A tyrosine on a helix of S-adenosylmethionine decarboxylase from Cyanophyceae is the landmark of this site, which also takes in two helical glutamines, proline-containing loops and several charged side chains. The binder is a nanobody, numbered sequentially along its chain rather than by an antibody scheme. All structures and outcomes here are computed, not measured, and real binding may differ.

Target: MECDPTRLTSHHFIAVLPVAQSVYQWREADFVNLLRTAVQQAQLTIVGEAAFSFTPTGVSAVALLAESHIALHFWPEHGKVTIDIHICDYSDRNRQKAETLAQQMTEKLSRSPDPNLQQWQQFSTQG

Starting nanobody: EVQLVESGGGLVQAGGSLRLSCVASGITVEDNAMAWYRQPPGNERDWVATIAFDVEYYADSVKGRFTVSRDNAKNTLYLQMNSLEPEDTATYYCWDIDDEIWGQGTLVTVSS

Structure prediction before any mutation:
Amino acid sequence: MECDPTRLTSHHFIAVLPVAQSVYQWREADFVNLLRTAVQQAQLTIVGEAAFSFTPTGVSAVALLAESHIALHFWPEHGKVTIDIHICDYSDRNRQKAETLAQQMTEKLSRSPDPNLQQWQQFSTQG
Amino acid sequence: EVQLVESGGGLVQAGGSLRLSCVASGITVEDNAMAWYRQPPGNERDWVATIAFDVEYYADSVKGRFTVSRDNAKNTLYLQMNSLEPEDTATYYCWDIDDEIWGQGTLVTVSS
């Protein structure tokens, strides 16, 4: 595996997405399956996962990735999912994968999918 | 254009019941996630209940007392409010979650 060990970059993608109607029927397992599928299609690797159902409403799901993590929270009272993606990168190889993950999440969750990721806030930090 | 018109509010004594209606036009209530919110005097709007497909969600403060439902033939959303308490006094709003459209509200006053 080739890396530039002198440079570590952290890419962050954050969104609040209006949900498709089918999402209201989803339970913990459906959100975990979404994460598995989207991460695999972005060529990222899941190393752990968890989910939790809140009372009176809401579901959280998270996947730990070899490259860092993705988390989401479903807010049925607002018809929204909040998502954060954190992907670490050496030599700028993983930014495209993070973009693909954001695109996959948008396609699978959003009532109003946008291929240009206009609903997403993106930024990177270097250390 | 989407419009939501609430009705059925009024003055009721504590322990009483009311049924609120929200008649929709420009959308079908069957195909949209719909919610009830309420705004107590001088306060922010608080979520009350949501209905989406066959799934219903309720705030803890109303669970067991309020029931959200719809009549698809009349394109109408309902909120059945039982065991009303003075703390339920508020303007009640119908909200189309999917299109983010509010109704104009109907006032409910619960006297002790």
């Amino acid at each position: 595996m080739e890396c530039d060990p002198t440079r570590l970059t952290s890419h962050h993608f954050i969104a609040v997405l209006p949900v498709a109607q089918s999402v209201y029927q989803w339970r913990e397992a459906d959100f975990v399956n979404l994460l598995r599928t989207a991460v695999q299609q972005a060529q990222l690797t899941i190393v752990g996962e968890a989910a939790f159902s809140f009372t009176p409403t809401g579901v959280s799901a998270v996947a730990l990735l070899a490259e860092s993590h993705i988390a989401l929270h479903f807010w049925p009272e607002h018809g929204k999912v909040t998502i954060d993606i954190h992907i670490c990168d050496y030599s700028d190889r993983n930014r495209q994968k993070a973009e693909t993950l954001a695109q996959q999440m948008t396609e699978k969750l959003s009532r109003s999918p946008d291929p240009n990721l206009q609903q997403w806030q993106q930024f990177s930090t270097q250390g | 254009e989407v419009q939501l018109v609430e009705s059925g509010g009024g003055l009721v004594q504590a322990g009483g019941s009311l049924r609120l209606s929200c008649v929709a036009s420009g959308i079908t209530v069957e195909d949209n996630a719909m919610a009830w919110y309420r705004q107590p005097p001088g306060n922010e709007r608080d979520w009350v209940a949501t209905i989406a497909f066959d799934v219903e969600y309720y705030a803890d403060s109303v669970k067991g007392r309020f029931t959200v439902s719809r009549d698809n033939a009349k394109n109408t959303l309902y909120l059945q409010m039982n065991s009303l308490e003075p703390e339920d006094t508020a303007t009640y709003y119908c909200w189309d979650i999917d299109d983010e459209i509010w109704g104009q509200g109907t006032l409910v006053t619960v006297s002790s």

That tyrosine is target Y24. At the start, binder A33 and A52 rest against it, and binder Y57 hydrogen-bonds to its backbone. Framework residues Y37, W47 and D60 meet the target loops at P56, T57 and E77, while CDR3 residues D98 and E100 form salt bridges with target R111 and K80. All mutations are in the binder, and each mutant is compared with the parent, meaning the best design so far.

F53G, in CDR2, is predicted to strengthen binding. The phenylalanine lies against target Q25, whereas glycine only grazes target Q21. Lost contact does not explain a gain, though the loop may settle more easily with less bulk or a freer backbone. This mutant becomes the parent.

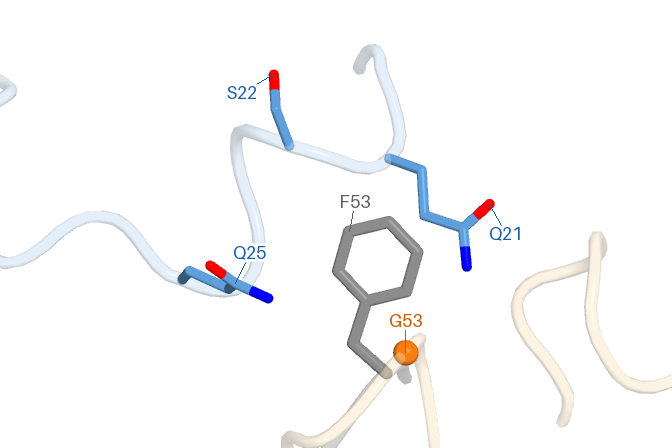
F53G near target Q21, S22 and Q25, with the old side chain in gray, the new one in orange and target residues in blue. The close-ups each come from a single predicted structure, whose polar contacts are dashed; some don't hold up in repeat predictions, and the text doesn't count them.

V55F+Y58T+D98N is a far poorer predicted binder. In the parent's CDR2, V55 sits against target Y24 and Q25, and Y58 brushes target P56. D98 holds target R111 through a salt bridge, packing and a backbone hydrogen bond. The mutant cannot be placed reliably, so the lost charge is only one suspect.

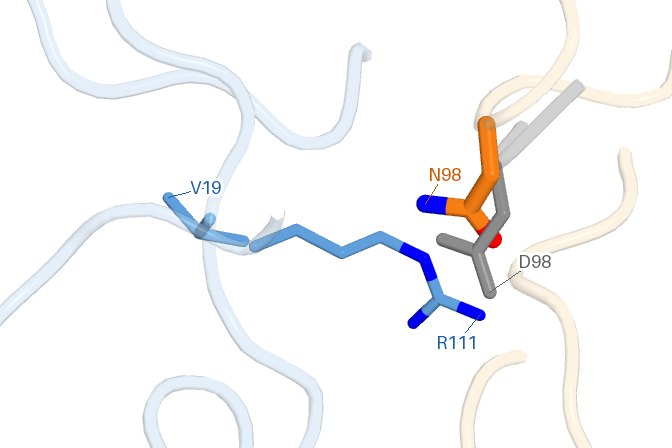
D98N with target V19 and R111.

V55M alone is predicted to be harmful. Methionine keeps the contact with target Q25 but loses Y24, which suggests that the short, branched valine fits this helix better than a long, flexible chain.

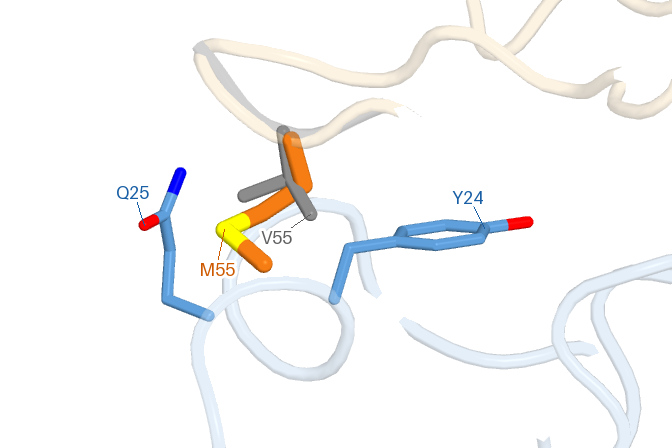
V55M beside target Y24 and Q25.

With N32D+I97W+E100D, predicted binding is much weaker. The parent's N32, in CDR1, grazes target Q21, and I97, in CDR3, lies lightly against target Y24, R111 and the stretch from P76 to G79. No dependable pose emerges for the mutant. Tryptophan might crowd that space, or the shorter D100 might fall short of target K80.

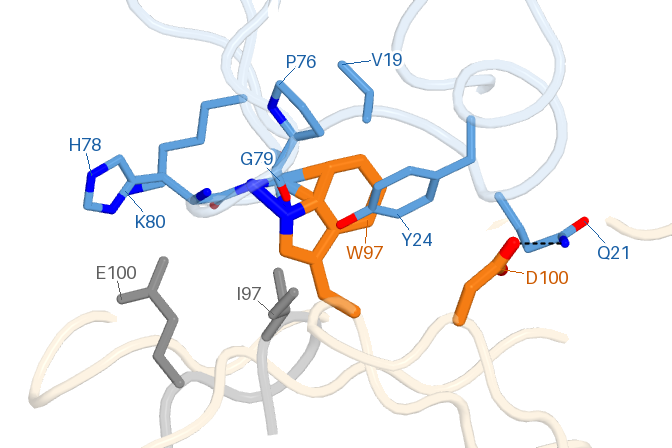
I97W+E100D among target V19, Q21, Y24, P76, H78, G79 and K80.

V55E is predicted to weaken binding. Glutamate forms a salt bridge with target R27 but gives up valine's packing against Y24 and Q25. A charge pair is costly to strip of water, and this one probably does not repay the lost fit.

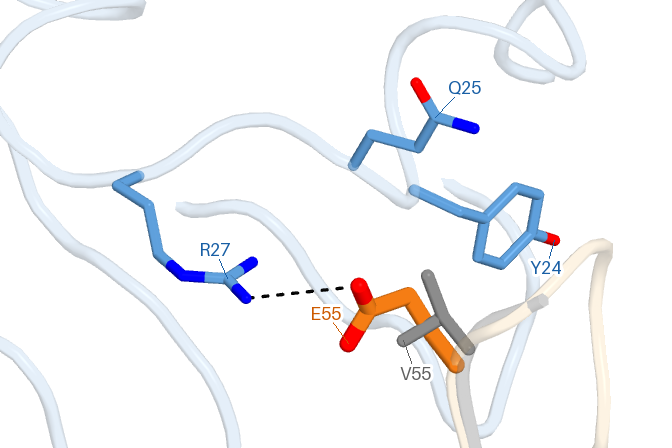
V55E with target Y24, Q25 and R27.

G53L+D54N+Y57L, all in CDR2, is predicted to be harmless but no improvement, so the parent stays. L53 adds packing against target Q21 and Q25 and a backbone hydrogen bond to Q21, and N54 turns a faint contact with Q25 into a hydrogen bond. L57 still meets target P76 but cannot bond to the Y24 backbone. Gains and losses may cancel.

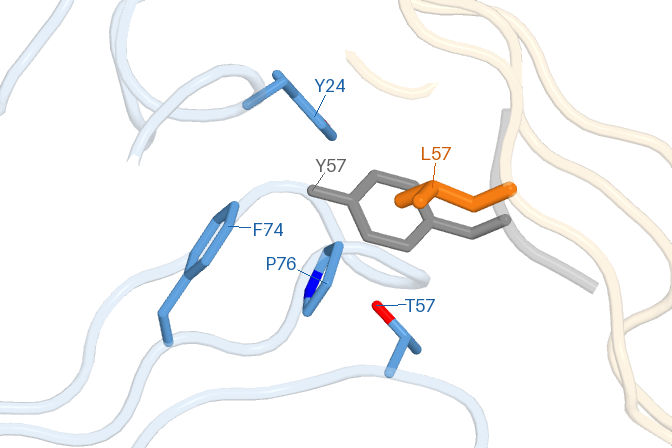
Y57L with target Y24, T57, F74 and P76.

Y57F gives a better predicted binder and is carried forward. Removing the hydroxyl ends the hydrogen bond to the target Y24 backbone, but the ring now lies against Y24 as well as P76. Nonpolar contact appears to be worth more here than that bond.

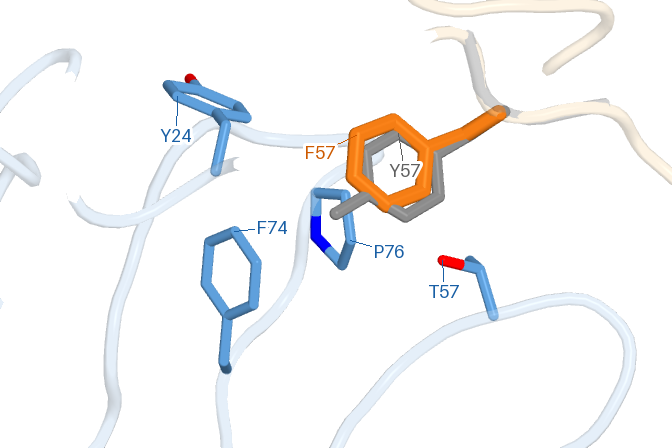
Y57F with target Y24, T57, F74 and P76.

D31Q+T50V+V55Y is predicted to be very harmful. In CDR2, T50 hydrogen-bonds to the backbone of target P76. Valine, similar in shape but without a hydroxyl, leans on target E77 instead. Y55 keeps the packing against target Q25, valine's main partner in this parent, and adds a hydrogen bond, while CDR1 position 31 skims target Q21 either way. The lost T50 bond and the bulk at 55 are both plausible causes.

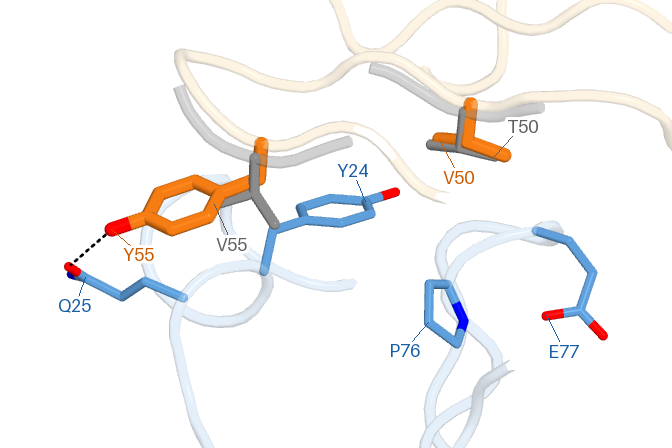
T50V+V55Y near target Y24, Q25, P76 and E77.

D98T weakens predicted binding. Threonine retains both the packing and the backbone hydrogen bond with target R111, losing only the salt bridge. That points fairly cleanly to the value of the negative charge.

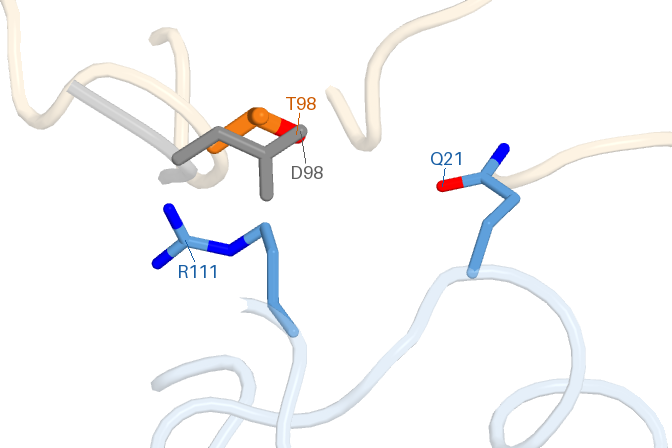
D98T with target Q21 and R111.

E30G+G53D+F57Y is a poorer predicted binder. G30, in CDR1, drops a faint contact with target Q21, but D53 packs against Q21 and hydrogen-bonds to Q25. Y57 regains its bond to the target Y24 backbone, and binder D98 gains one to Q21. The contacts alone do not explain the decline, although the mutant does undo the favorable Y57F.

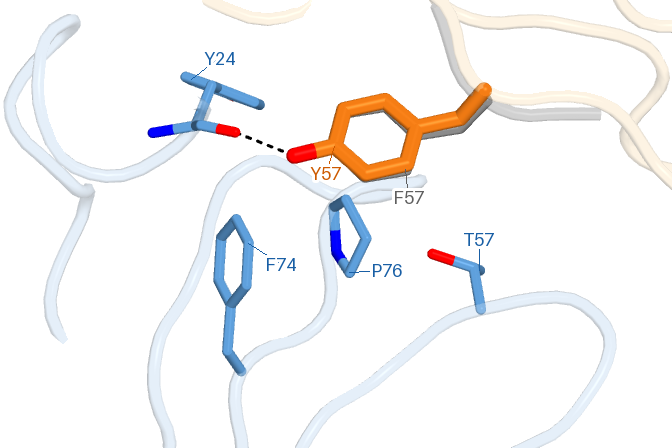
F57Y with target Y24, T57, F74 and P76.

E30S+D54N+F57K is predicted to weaken binding greatly. Position 30 still just brushes target Q21, and 54 has no lasting contact before or after. The visible change is at 57, where lysine reaches target P76 but loses Y24, making the missing ring the likeliest cause.

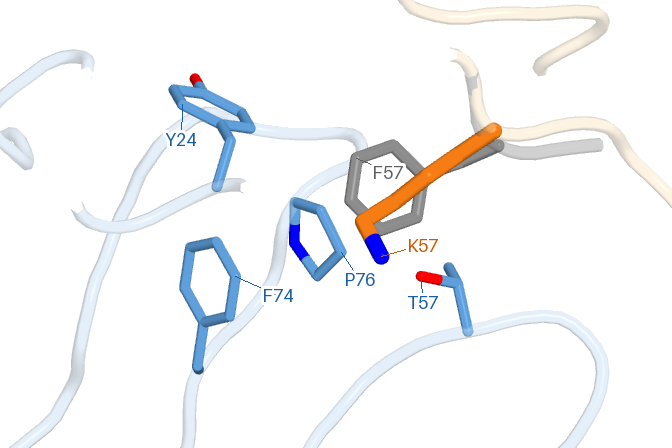
F57K with target Y24, T57, F74 and P76.

E30V leaves predicted binding about the same and is not kept. Only a marginal contact with target Q21 disappears, as fits a position at the rim of the interface.

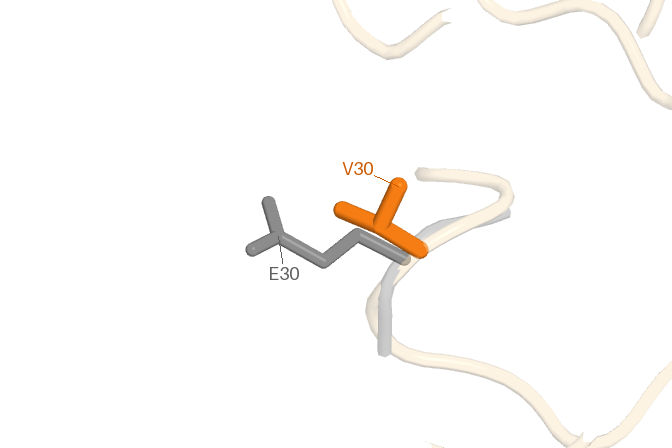
E30V, with no target residue near enough to draw.

For D31L+Y58D+D98E, the predicted effect is harmful. Positions 31 and 58 keep their light contacts with target Q21 and P56. E98 still rests against target R111 but loses the salt bridge and the backbone hydrogen bond. Glutamate has aspartate's charge with one more methylene, so length seems to matter too, though the other mutations may contribute.

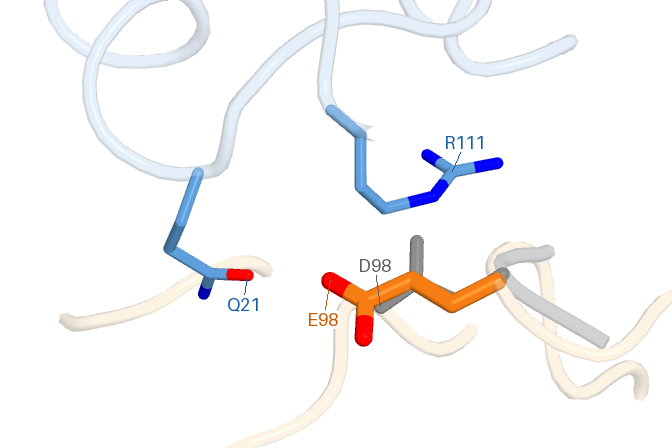
D98E with target Q21 and R111.

D31Y+F57L+D98E makes a much poorer predicted binder. E98 again keeps only its packing with target R111, and L57 holds target P76 but loses Y24. Y31 gains a backbone hydrogen bond to target Q21 and binder V55 picks up Y24, apparently too little to offset the losses.

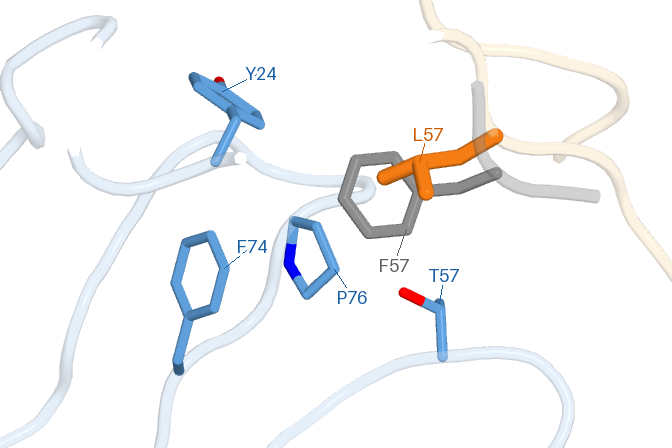
F57L with target Y24, T57, F74 and P76.

N32H+E56L+Y58R is predicted to be helpful and becomes the parent. The contacts do not say why: before and after, 32 grazes target Q21, 58 grazes target P56, and CDR2 position 56 has no steady partner. A less negative CDR2 or a shift in loop shape could matter, but no single mutation can take the credit.

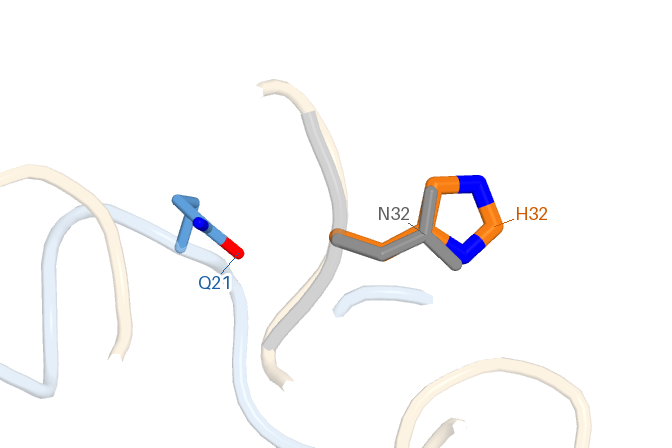
N32H beside target Q21.

G53D+F57Y+R58Y sharply weakens predicted binding. D53 packs against and hydrogen-bonds to target Q21. Y57 trades packing on target Y24 for a bond to its backbone and contact with T57, while keeping P76, and position 58 stays marginal. Elsewhere, binder T50 loses its bond to the P76 backbone, and W95 in CDR3 comes off target H78, suggesting that the nanobody sits differently.

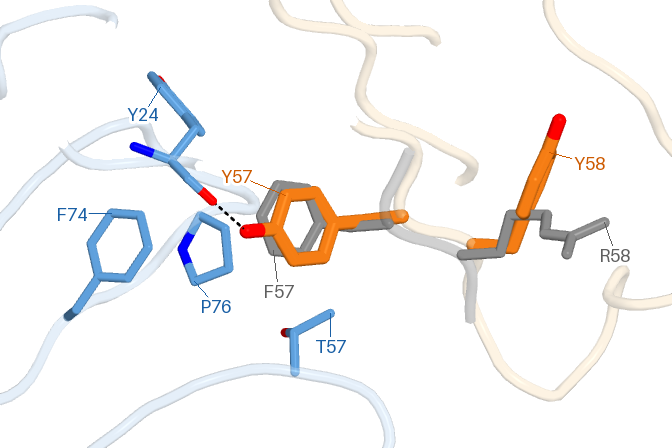
F57Y+R58Y with target Y24, T57, F74 and P76.

D31Q+A52T+D98Y is predicted to be severely harmful. The mutant has no trustworthy pose from which to read contacts. Position 31 is peripheral in the parent, but threonine may crowd the spot where CDR2's A52 meets target Y24, and tyrosine cannot replace the salt bridge to target R111.

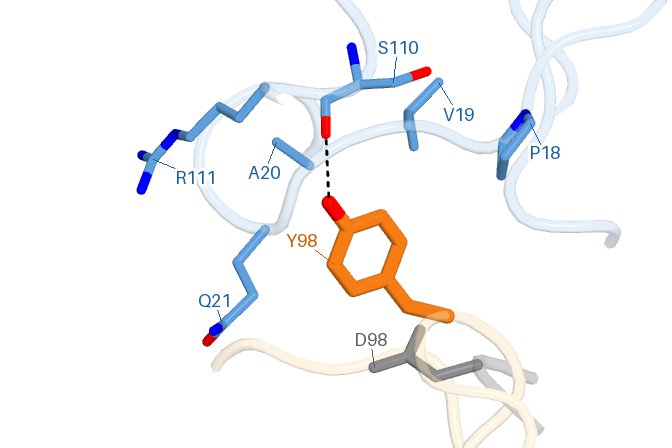
D98Y among target P18, V19, A20, Q21, S110 and R111.

D98L on its own is a far poorer predicted binder. Leucine loses every interaction with target R111, and binder T50 and W95 lose their holds on target P76 and H78. Compared with the milder D98T, this suggests that anchoring at R111 also helps seat the rest of the interface.

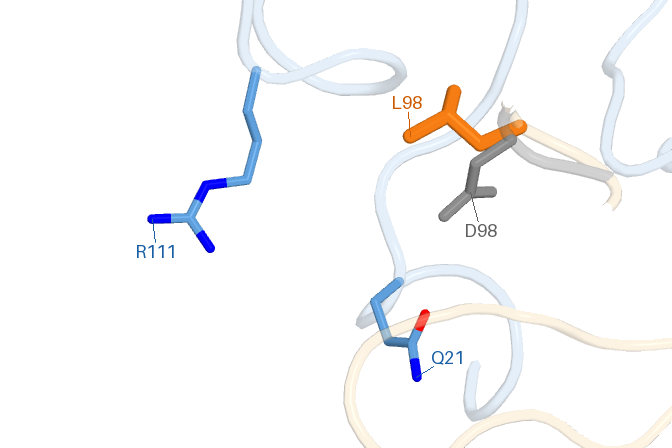
D98L with target Q21 and R111.

The best design overall is N32H+F53G+E56L+Y57F+Y58R, a far better predicted binder than the start, with an interface modelled at moderate confidence.

Final nanobody: EVQLVESGGGLVQAGGSLRLSCVASGITVEDHAMAWYRQPPGNERDWVATIAGDVLFRADSVKGRFTVSRDNAKNTLYLQMNSLEPEDTATYYCWDIDDEIWGQGTLVTVSS

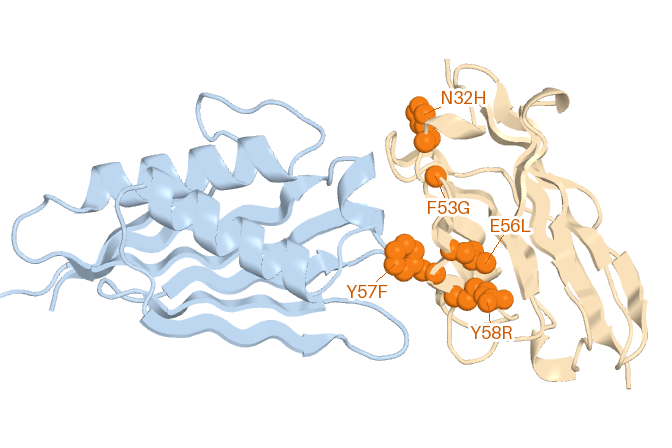
The final complex, with the target in pale blue, the binder in pale orange and side chains that differ from the start as orange spheres.

For this target, the predictions most clearly favor aspartate at binder 98, with the charge and length to pair with target R111, and phenylalanine at 57, lying against target Y24 and P76. Along the helix they prefer compact residues, glycine at 53 and valine at 55. The best design also keeps the small A33 and A52 against target Y24, the T50 and Y37 hydroxyls on the backbone of target P76 and E77, W47 and W95 against the target loops, D60 against P56, and E100 paired with K80, though none of these is tested alone. H32, L56 and R58 are favored as a set, and position 30 tolerates valine.

The predictions argue against neutral or longer side chains at 98, long ones at 55, and a hydroxyl or lysine at 57. They also discourage trading packing on target Y24 for an extra hydrogen bond or salt bridge.